The target is a sigma factor-like helix-turn-helix DNA-binding protein from Fodinicola: MRKPETEQLYADEFRVFLENRYAVLLRFGYLLTGDLAEAEELLDSVLANARRHWHFVRYAGAEVHVRKRLLTLALASWWRVLLGSRRKKYAPPRAEVTAPDDETAAMWQRLAGLPRLQRAILVLQYDENLPLPGISEIVGLPPKRITRLATEALHRLETA

The starting design is a 70-residue minibinder: MSSASIFEKFRRVMEYVDEEFIRAAARVAKAILDDDDDDDDDDDDDKKLKRVLAQRIGDVAEALKLRRRR

Modelled complex:
């Protein structure tokens, strides 16, 4: 009885987490990868792992845990190669096809040209308005380093 | 200097990305809801979860549109 009630609680908590956060996390994955199908595959893999380890993930902070793993996998070259191989049989159009005007397309292209780590920091800090300690926990770098990376990223967006 | 700061330009790009995401996500949500292989899996909990996730994608898309009104 105690074990089934605990498992039910964890299942309910994970479901509520997904209901509230899945779409926002998918958007984060899309911003990292530039491809919604790739983002969905990545997020599903991360969420499957989080479900298996929910008793630890809920304690550590589920949002931060999932974002950290998304970023880690999006930075890993082998993950991108593996997804690219699978996507060869399914190769949907890319996002750049729908830019609304030349200025926005140019800025998006500069943003897409940033290292994925710097792009993630800008999105977390200036689009999602996360406080610096939260960004530091997701990224795994000290706040001073994150501030430097964000400053470099903004400079690169301004200069070319 | 320009009338728009780098932060305002960044916000504008994020609005464009959100519009693209909304359009792409809506197609994914519709595909999830338009399921043809229900007979292969009779797990009601899995079907309910898929349906909720598709609805949440639509809800996030609407929330993003409301952010853009201003």
């Amino acid at each position: 009885m105690r074990k089934p009630e605990t498992e039910q609680l964890y299942a309910d908590e994970f479901r509520v987490f997904l209901e509230n956060r899945y779409a926002v996390l998918l958007r984060f994955g899309y911003l990292l990868t530039g491809d919604l199908a790739e983002a969905e595959e990545l997020l599903d893999s991360v969420l499957a792992n989080a479900r298996r380890h929910w008793h630890f993930v809920r304690y550590a902070g589920a949002e931060v845990h999932v974002r950290k793993r998304l970023l880690t996998l999006a930075l890993a070259s082998w993950w991108r190669v593996l997804l690219g191989s699978r996507r060869k049989k399914y190769a949907p159009p890319r996002a750049e096809v729908t830019a609304p005007d030349d200025e926005t397309a140019a800025m998006w292209q500069r943003l897409a040209g940033l290292p994925r780590l710097q792009r993630a920091i800008l999105v977390l800090q200036y689009d999602e308005n996360l406080p610096l300690p939260g960004i530091s926990e997701i990224v795994g770098l000290p706040p001073k380093r994150i501030t430097r990376l964000a400053t470099e990223a903004l400079h690169r967006l301004e200069t070319a | 200097m320009s009338s728009a700061s780098i932060f305002e330009k960044f916000r504008r790009v994020m609005e464009y990305v959100d519009e693209e995401f909304i359009r792409a996500a809506a197609r994914v949500a519709k595909a999830i809801l338009d399921d043809d292989d229900d007979d292969d899996d009779d797990d009601d909990d899995d079907k309910k979860l898929k349906r909720v996730l598709a609805q949440r994608i639509g809800d996030v898309a609407e929330a993003l549109k409301l952010r853009r009104r201003r």

The site is mostly helical and draws on separate stretches of the target, including Phe14 to Arg52, Tyr90 to Asp127, and a few residues near the C terminus. The binder has two helices to set against it. Every structure and outcome here comes from evaluating computer-generated complexes, with nothing measured experimentally.

The first step pairs Ile6Glu with Arg12Tyr in binder helix 1, and is predicted to be deleterious. Neither the starting design nor this variant can be placed reliably on the target, so there are no contacts to explain the result. The starting design remains the current lead.

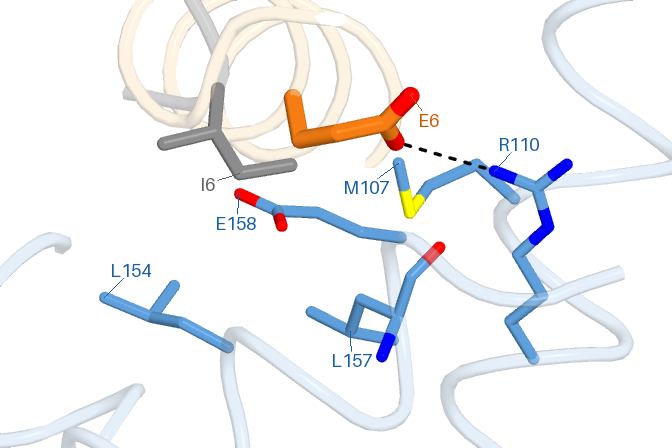
Ile6Glu near target Met107, Arg110, Leu154, Leu157 and Glu158, with the old side chain gray, the new one orange and target residues blue. Only one of the repeated predictions is pictured each time, with dashes for its possible hydrogen bonds; the text goes by what most predictions agree on, which may be fewer bonds.

Arg12Lys, which keeps the positive charge, comes out neutral in the prediction. The binder's placement is still uncertain, and Arg12 stays.

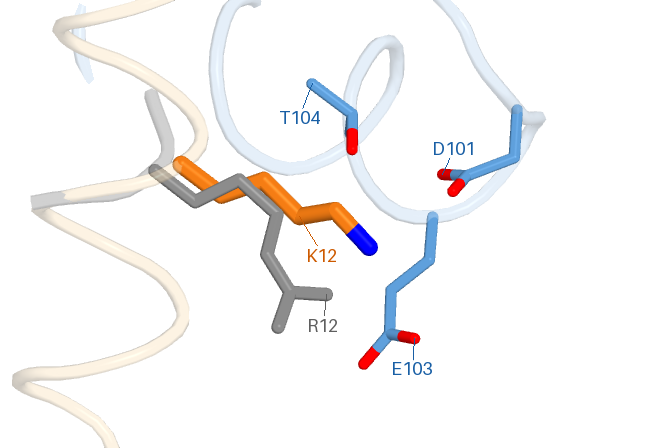
Arg12Lys with target Asp101, Glu103 and Thr104.

Val17Ala, also in helix 1, is predicted to be beneficial. The binder now takes a well-defined position, with its Ala17 against target Trp108. A methyl group may fit beside the large indole ring where branched valine cannot, and alanine is also the better helix former. This variant becomes the current lead.

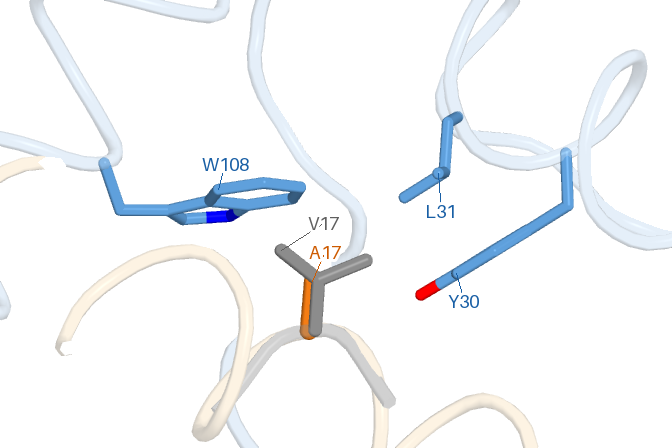
Val17Ala with target Tyr30, Leu31 and Trp108.

In helix 2, Leu64Ile is predicted to be neutral. Leucine rests against target Arg27, whereas isoleucine finds no lasting partner, and several contacts shift elsewhere. The leucine's contact appears dispensable, but the swap offers no gain and is dropped.

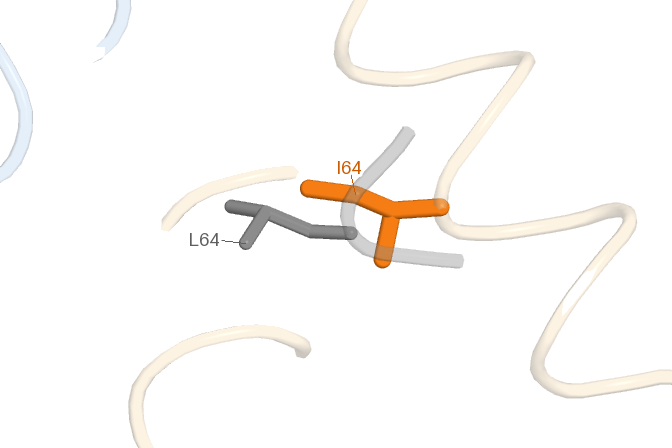
Leu64Ile, with the old binder superimposed on the new pose and no target residue near enough to draw.

The prediction for Glu20Met is beneficial. The helix 1 glutamate only grazes target Tyr30, Ala95, Glu96 and Val97, while methionine settles against target Val97 and Trp108. A flexible, nonpolar chain probably suits these hydrophobic neighbors better than a carboxylate, especially with the target's acidic Glu96 nearby. Met20 is carried forward.

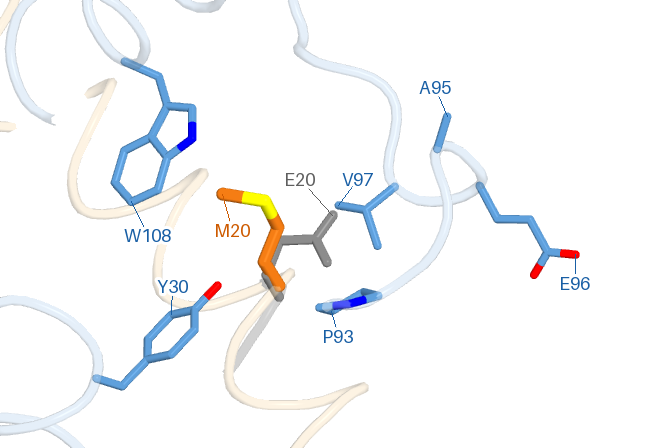
Glu20Met with target Tyr30, Pro93, Ala95, Glu96, Val97 and Trp108.

Together, Lys9Met and Ala24Asp in helix 1 are predicted to be deleterious. Methionine still touches target Glu103 and Met107, but cannot make lysine's salt bridge to Glu103. Aspartate keeps alanine's contact with target Leu36 and adds Pro93, putting a charge among nonpolar groups. Either change could be costly, and this step cannot separate them. Neither is kept.

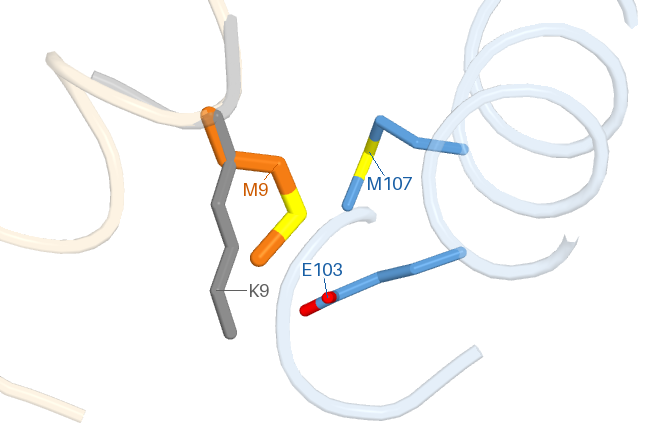
Lys9Met with target Glu103 and Met107.

Val28Arg, farther along helix 1, has a beneficial predicted effect. Like valine, arginine lies against target Leu36, but it also forms a salt bridge with target Glu40. Its hydrocarbon stem and charged tip seem to serve both neighbors at once. Although binder Phe10 loses contact with target Leu111, Arg28 joins the current lead.

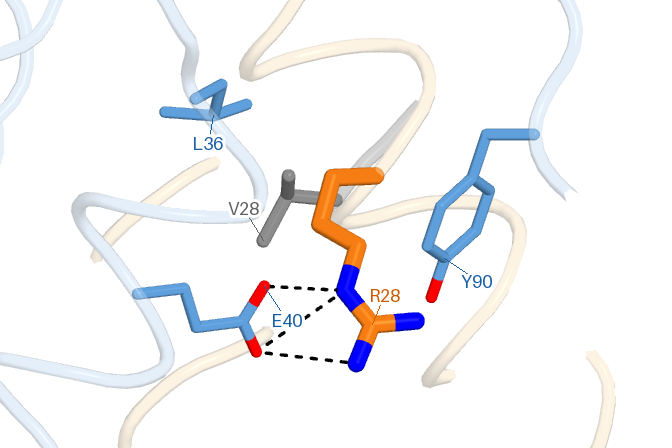
Val28Arg with target Leu36, Glu40 and Tyr90.

Ala63Val is predicted to make no appreciable difference. Neither side chain at this helix 2 position holds a contact with the target, so the added bulk presumably has little to act on. Binder Leu64 picks up target Arg27 without evident benefit, and Ala63 stays.

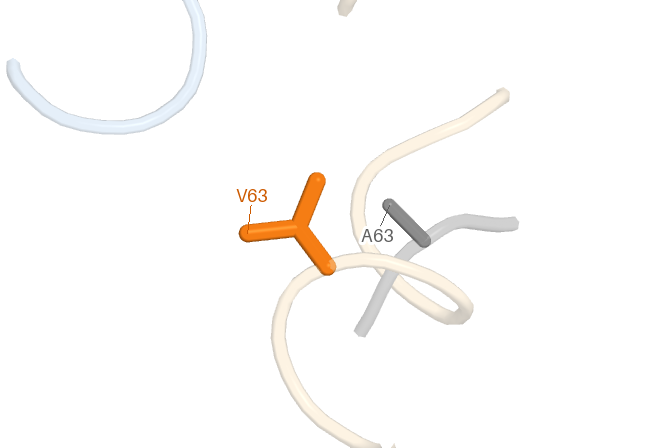
Ala63Val, with no target residue close enough to show.

The next step combines Ala24Gly with Leu49Met, and the predicted effect is neutral. Without alanine's methyl group, position 24 only brushes target Leu36. In helix 2, methionine keeps leucine's contact with target Leu18 and also reaches Arg15. A loss and a gain may cancel, or both may be unimportant. The current lead is unchanged.

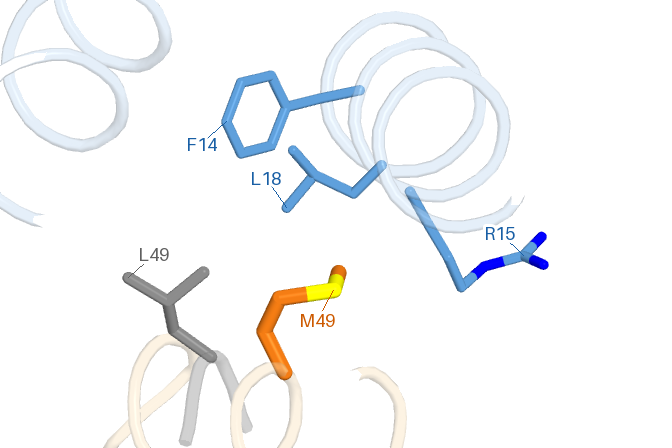
Leu49Met with target Phe14, Arg15 and Leu18.

Arg56Leu and Ile57Lys, adjacent in helix 2, are jointly predicted to be beneficial. Where arginine leans on target Glu19, leucine meets target Leu18 and Tyr22. Isoleucine touches target Tyr22 and Leu26; lysine gives up Leu26, keeps Tyr22 while adding a hydrogen bond to it, and forms salt bridges with target Glu40 and Asp44. Reversing the order of charged and nonpolar residues plausibly matches each to its surroundings, though their separate contributions are unknown. Both mutations are kept.

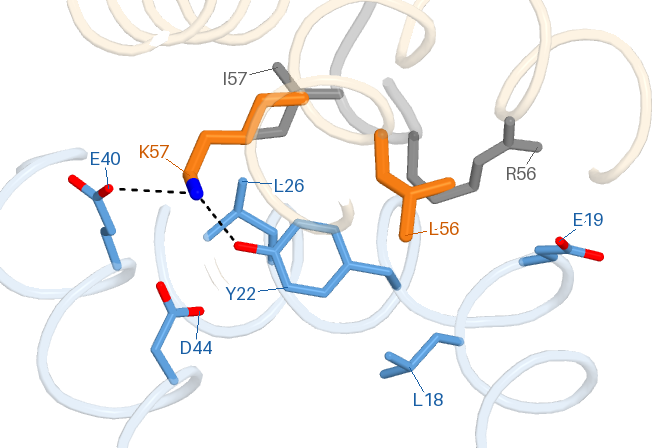
Arg56Leu and Ile57Lys with target Leu18, Glu19, Tyr22, Leu26, Glu40 and Asp44.

Back in helix 1, Phe10Tyr with Arg23His is predicted to be strongly deleterious. Phenylalanine sits against target Leu122, Tyr126 and Asp127, and tyrosine trades Asp127 for Leu157. Position 23 touches target Val97 either way. Binder Lys57 also loses its hydrogen bond to target Tyr22, and binder Leu64 leaves target Arg27. The new hydroxyl may be hard to accommodate in a largely nonpolar pocket, but losing arginine's charge could matter too. The pair is discarded.

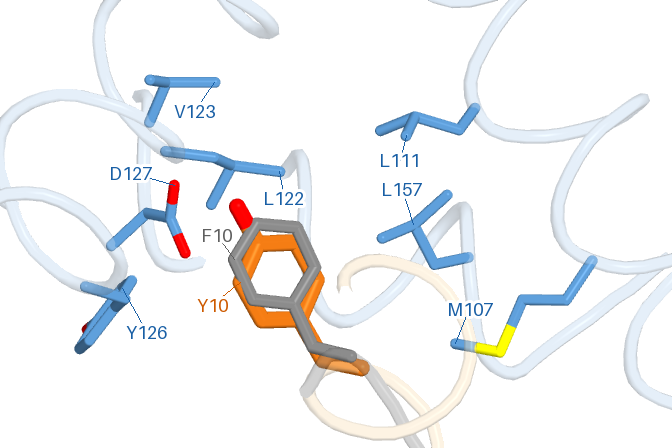
Phe10Tyr with target Met107, Leu111, Leu122, Val123, Tyr126, Asp127 and Leu157.

For Phe7Arg, the prediction is deleterious. The helix 1 phenylalanine spans target Tyr126 and Leu154, while arginine retains only Tyr126. Binder Ile6 takes up Leu154, but the same two helix 2 interactions disappear as in the previous step. An aromatic ring likely covers this hydrophobic patch better than a charged chain, and Phe7 remains.

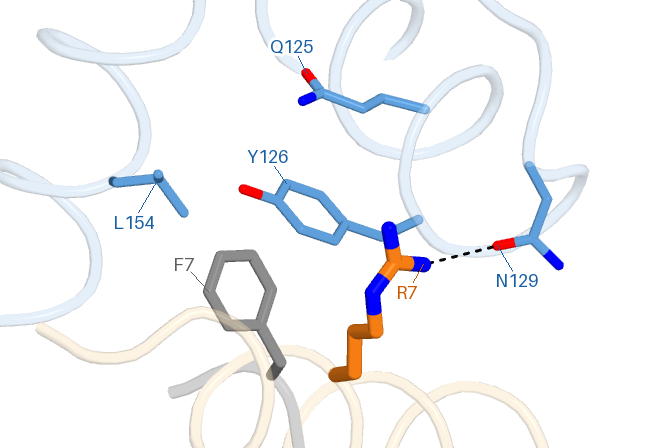
Phe7Arg with target Gln125, Tyr126, Asn129 and Leu154.

Ala24Asp, now on its own, is predicted to be deleterious. Aspartate preserves the contact with target Leu36 and even hydrogen-bonds to the backbone of target Ala95, while binder Glu19 and Leu64 lose their contacts. Stripping water from a carboxylate beside leucine may cost more than the new bond repays. Ala24 stays. This mutation could also account for the earlier paired result, leaving the effect of Lys9Met unresolved.

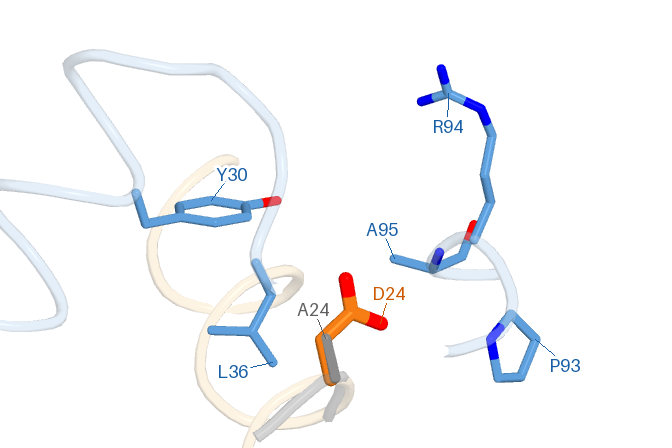
Ala24Asp with target Tyr30, Leu36, Pro93, Arg94 and Ala95.

Glu19Val, in helix 1, has a deleterious predicted effect. Both side chains touch target Val97, so the local contacts do not explain it. Elsewhere, binder Arg23 gains target Glu96, while helix 2 loses some interactions with target Tyr22 and Arg27. Valine's lower helix propensity is one possible cause. The current lead keeps Glu19.

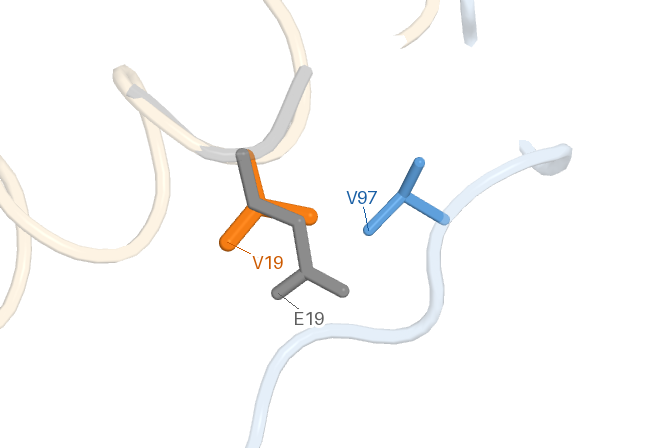
Glu19Val with target Val97.

Val52Leu, in helix 2, is predicted to be beneficial. Valine scarcely reaches target Arg15 and Leu18, whereas leucine, one carbon longer, nestles against both and probably fills a gap. Binder Val60 also gains contacts with target Tyr22 and Leu26. The hydrogen bond from binder Lys57 to target Tyr22 vanishes here too, so its loss is a weak explanation for the earlier setbacks. Leu52 is adopted.

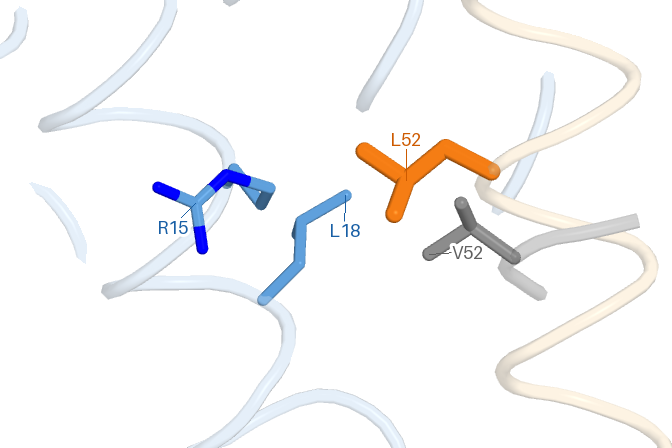
Val52Leu with target Arg15 and Leu18.

With Ala25Leu, in helix 1, the predicted outcome is deleterious. Alanine only skims target Leu36, and leucine engages both Leu26 and Leu36. However, binder Val60 loses target Leu26, binder Leu49 loses target Phe14, and binder Ile6 loses target Met107. The larger side chain may act as a wedge, gaining local contact while unsettling both helices. Ala25 is retained.

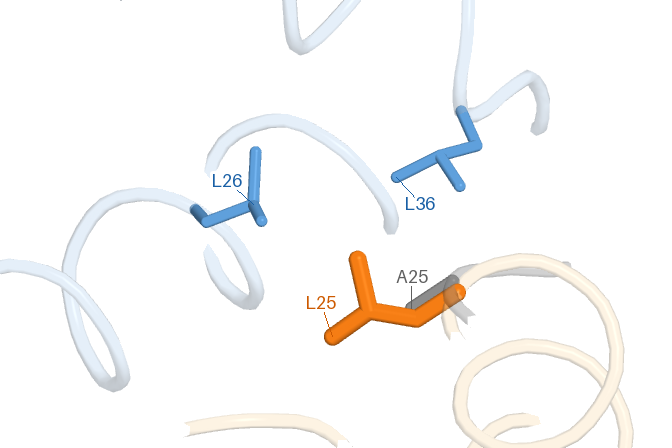
Ala25Leu with target Leu26 and Leu36.

The best design overall carries Val17Ala, Glu20Met, Val28Arg, Val52Leu, Arg56Leu and Ile57Lys. It is predicted to be far better than the start, with a confidently modelled interface: MSSASIFEKFRRVMEYADEMFIRAAARRAKAILDDDDDDDDDDDDDKKLKRLLAQLKGDVAEALKLRRRR

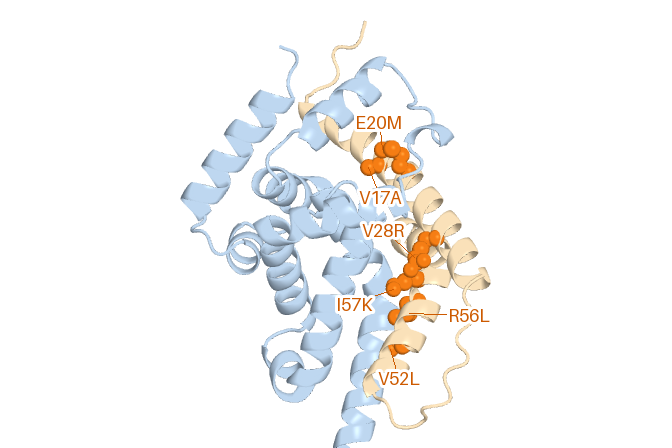
The final complex, with the target pale blue, the binder pale orange and side chains that differ from the start as orange spheres.

Against this target, the predictions favor a hydrophobic face across both helices, edged by complementary charges. In binder helix 1, that means phenylalanines at 7 and 10 against target Tyr126, and a small Ala17 and nonpolar Met20 joining Val13 and Tyr16 around target Trp108. Binder Phe21, never varied, covers target Leu26, Tyr30 and Leu36. In helix 2, leucines at 52 and 56 meet target Leu18. Long, positive side chains are favored at binder 28, facing target Glu40, and at 57, facing Glu40 and Asp44, although 56 and 57 are supported only as a pair.

The predictions disfavor arginine at binder position 7, valine at 19, aspartate at 24, leucine's bulk at 25 and, most strongly, Tyr10 combined with His23. They appear to reward added contact when its chemistry matches the target and the rest of the interface stays seated.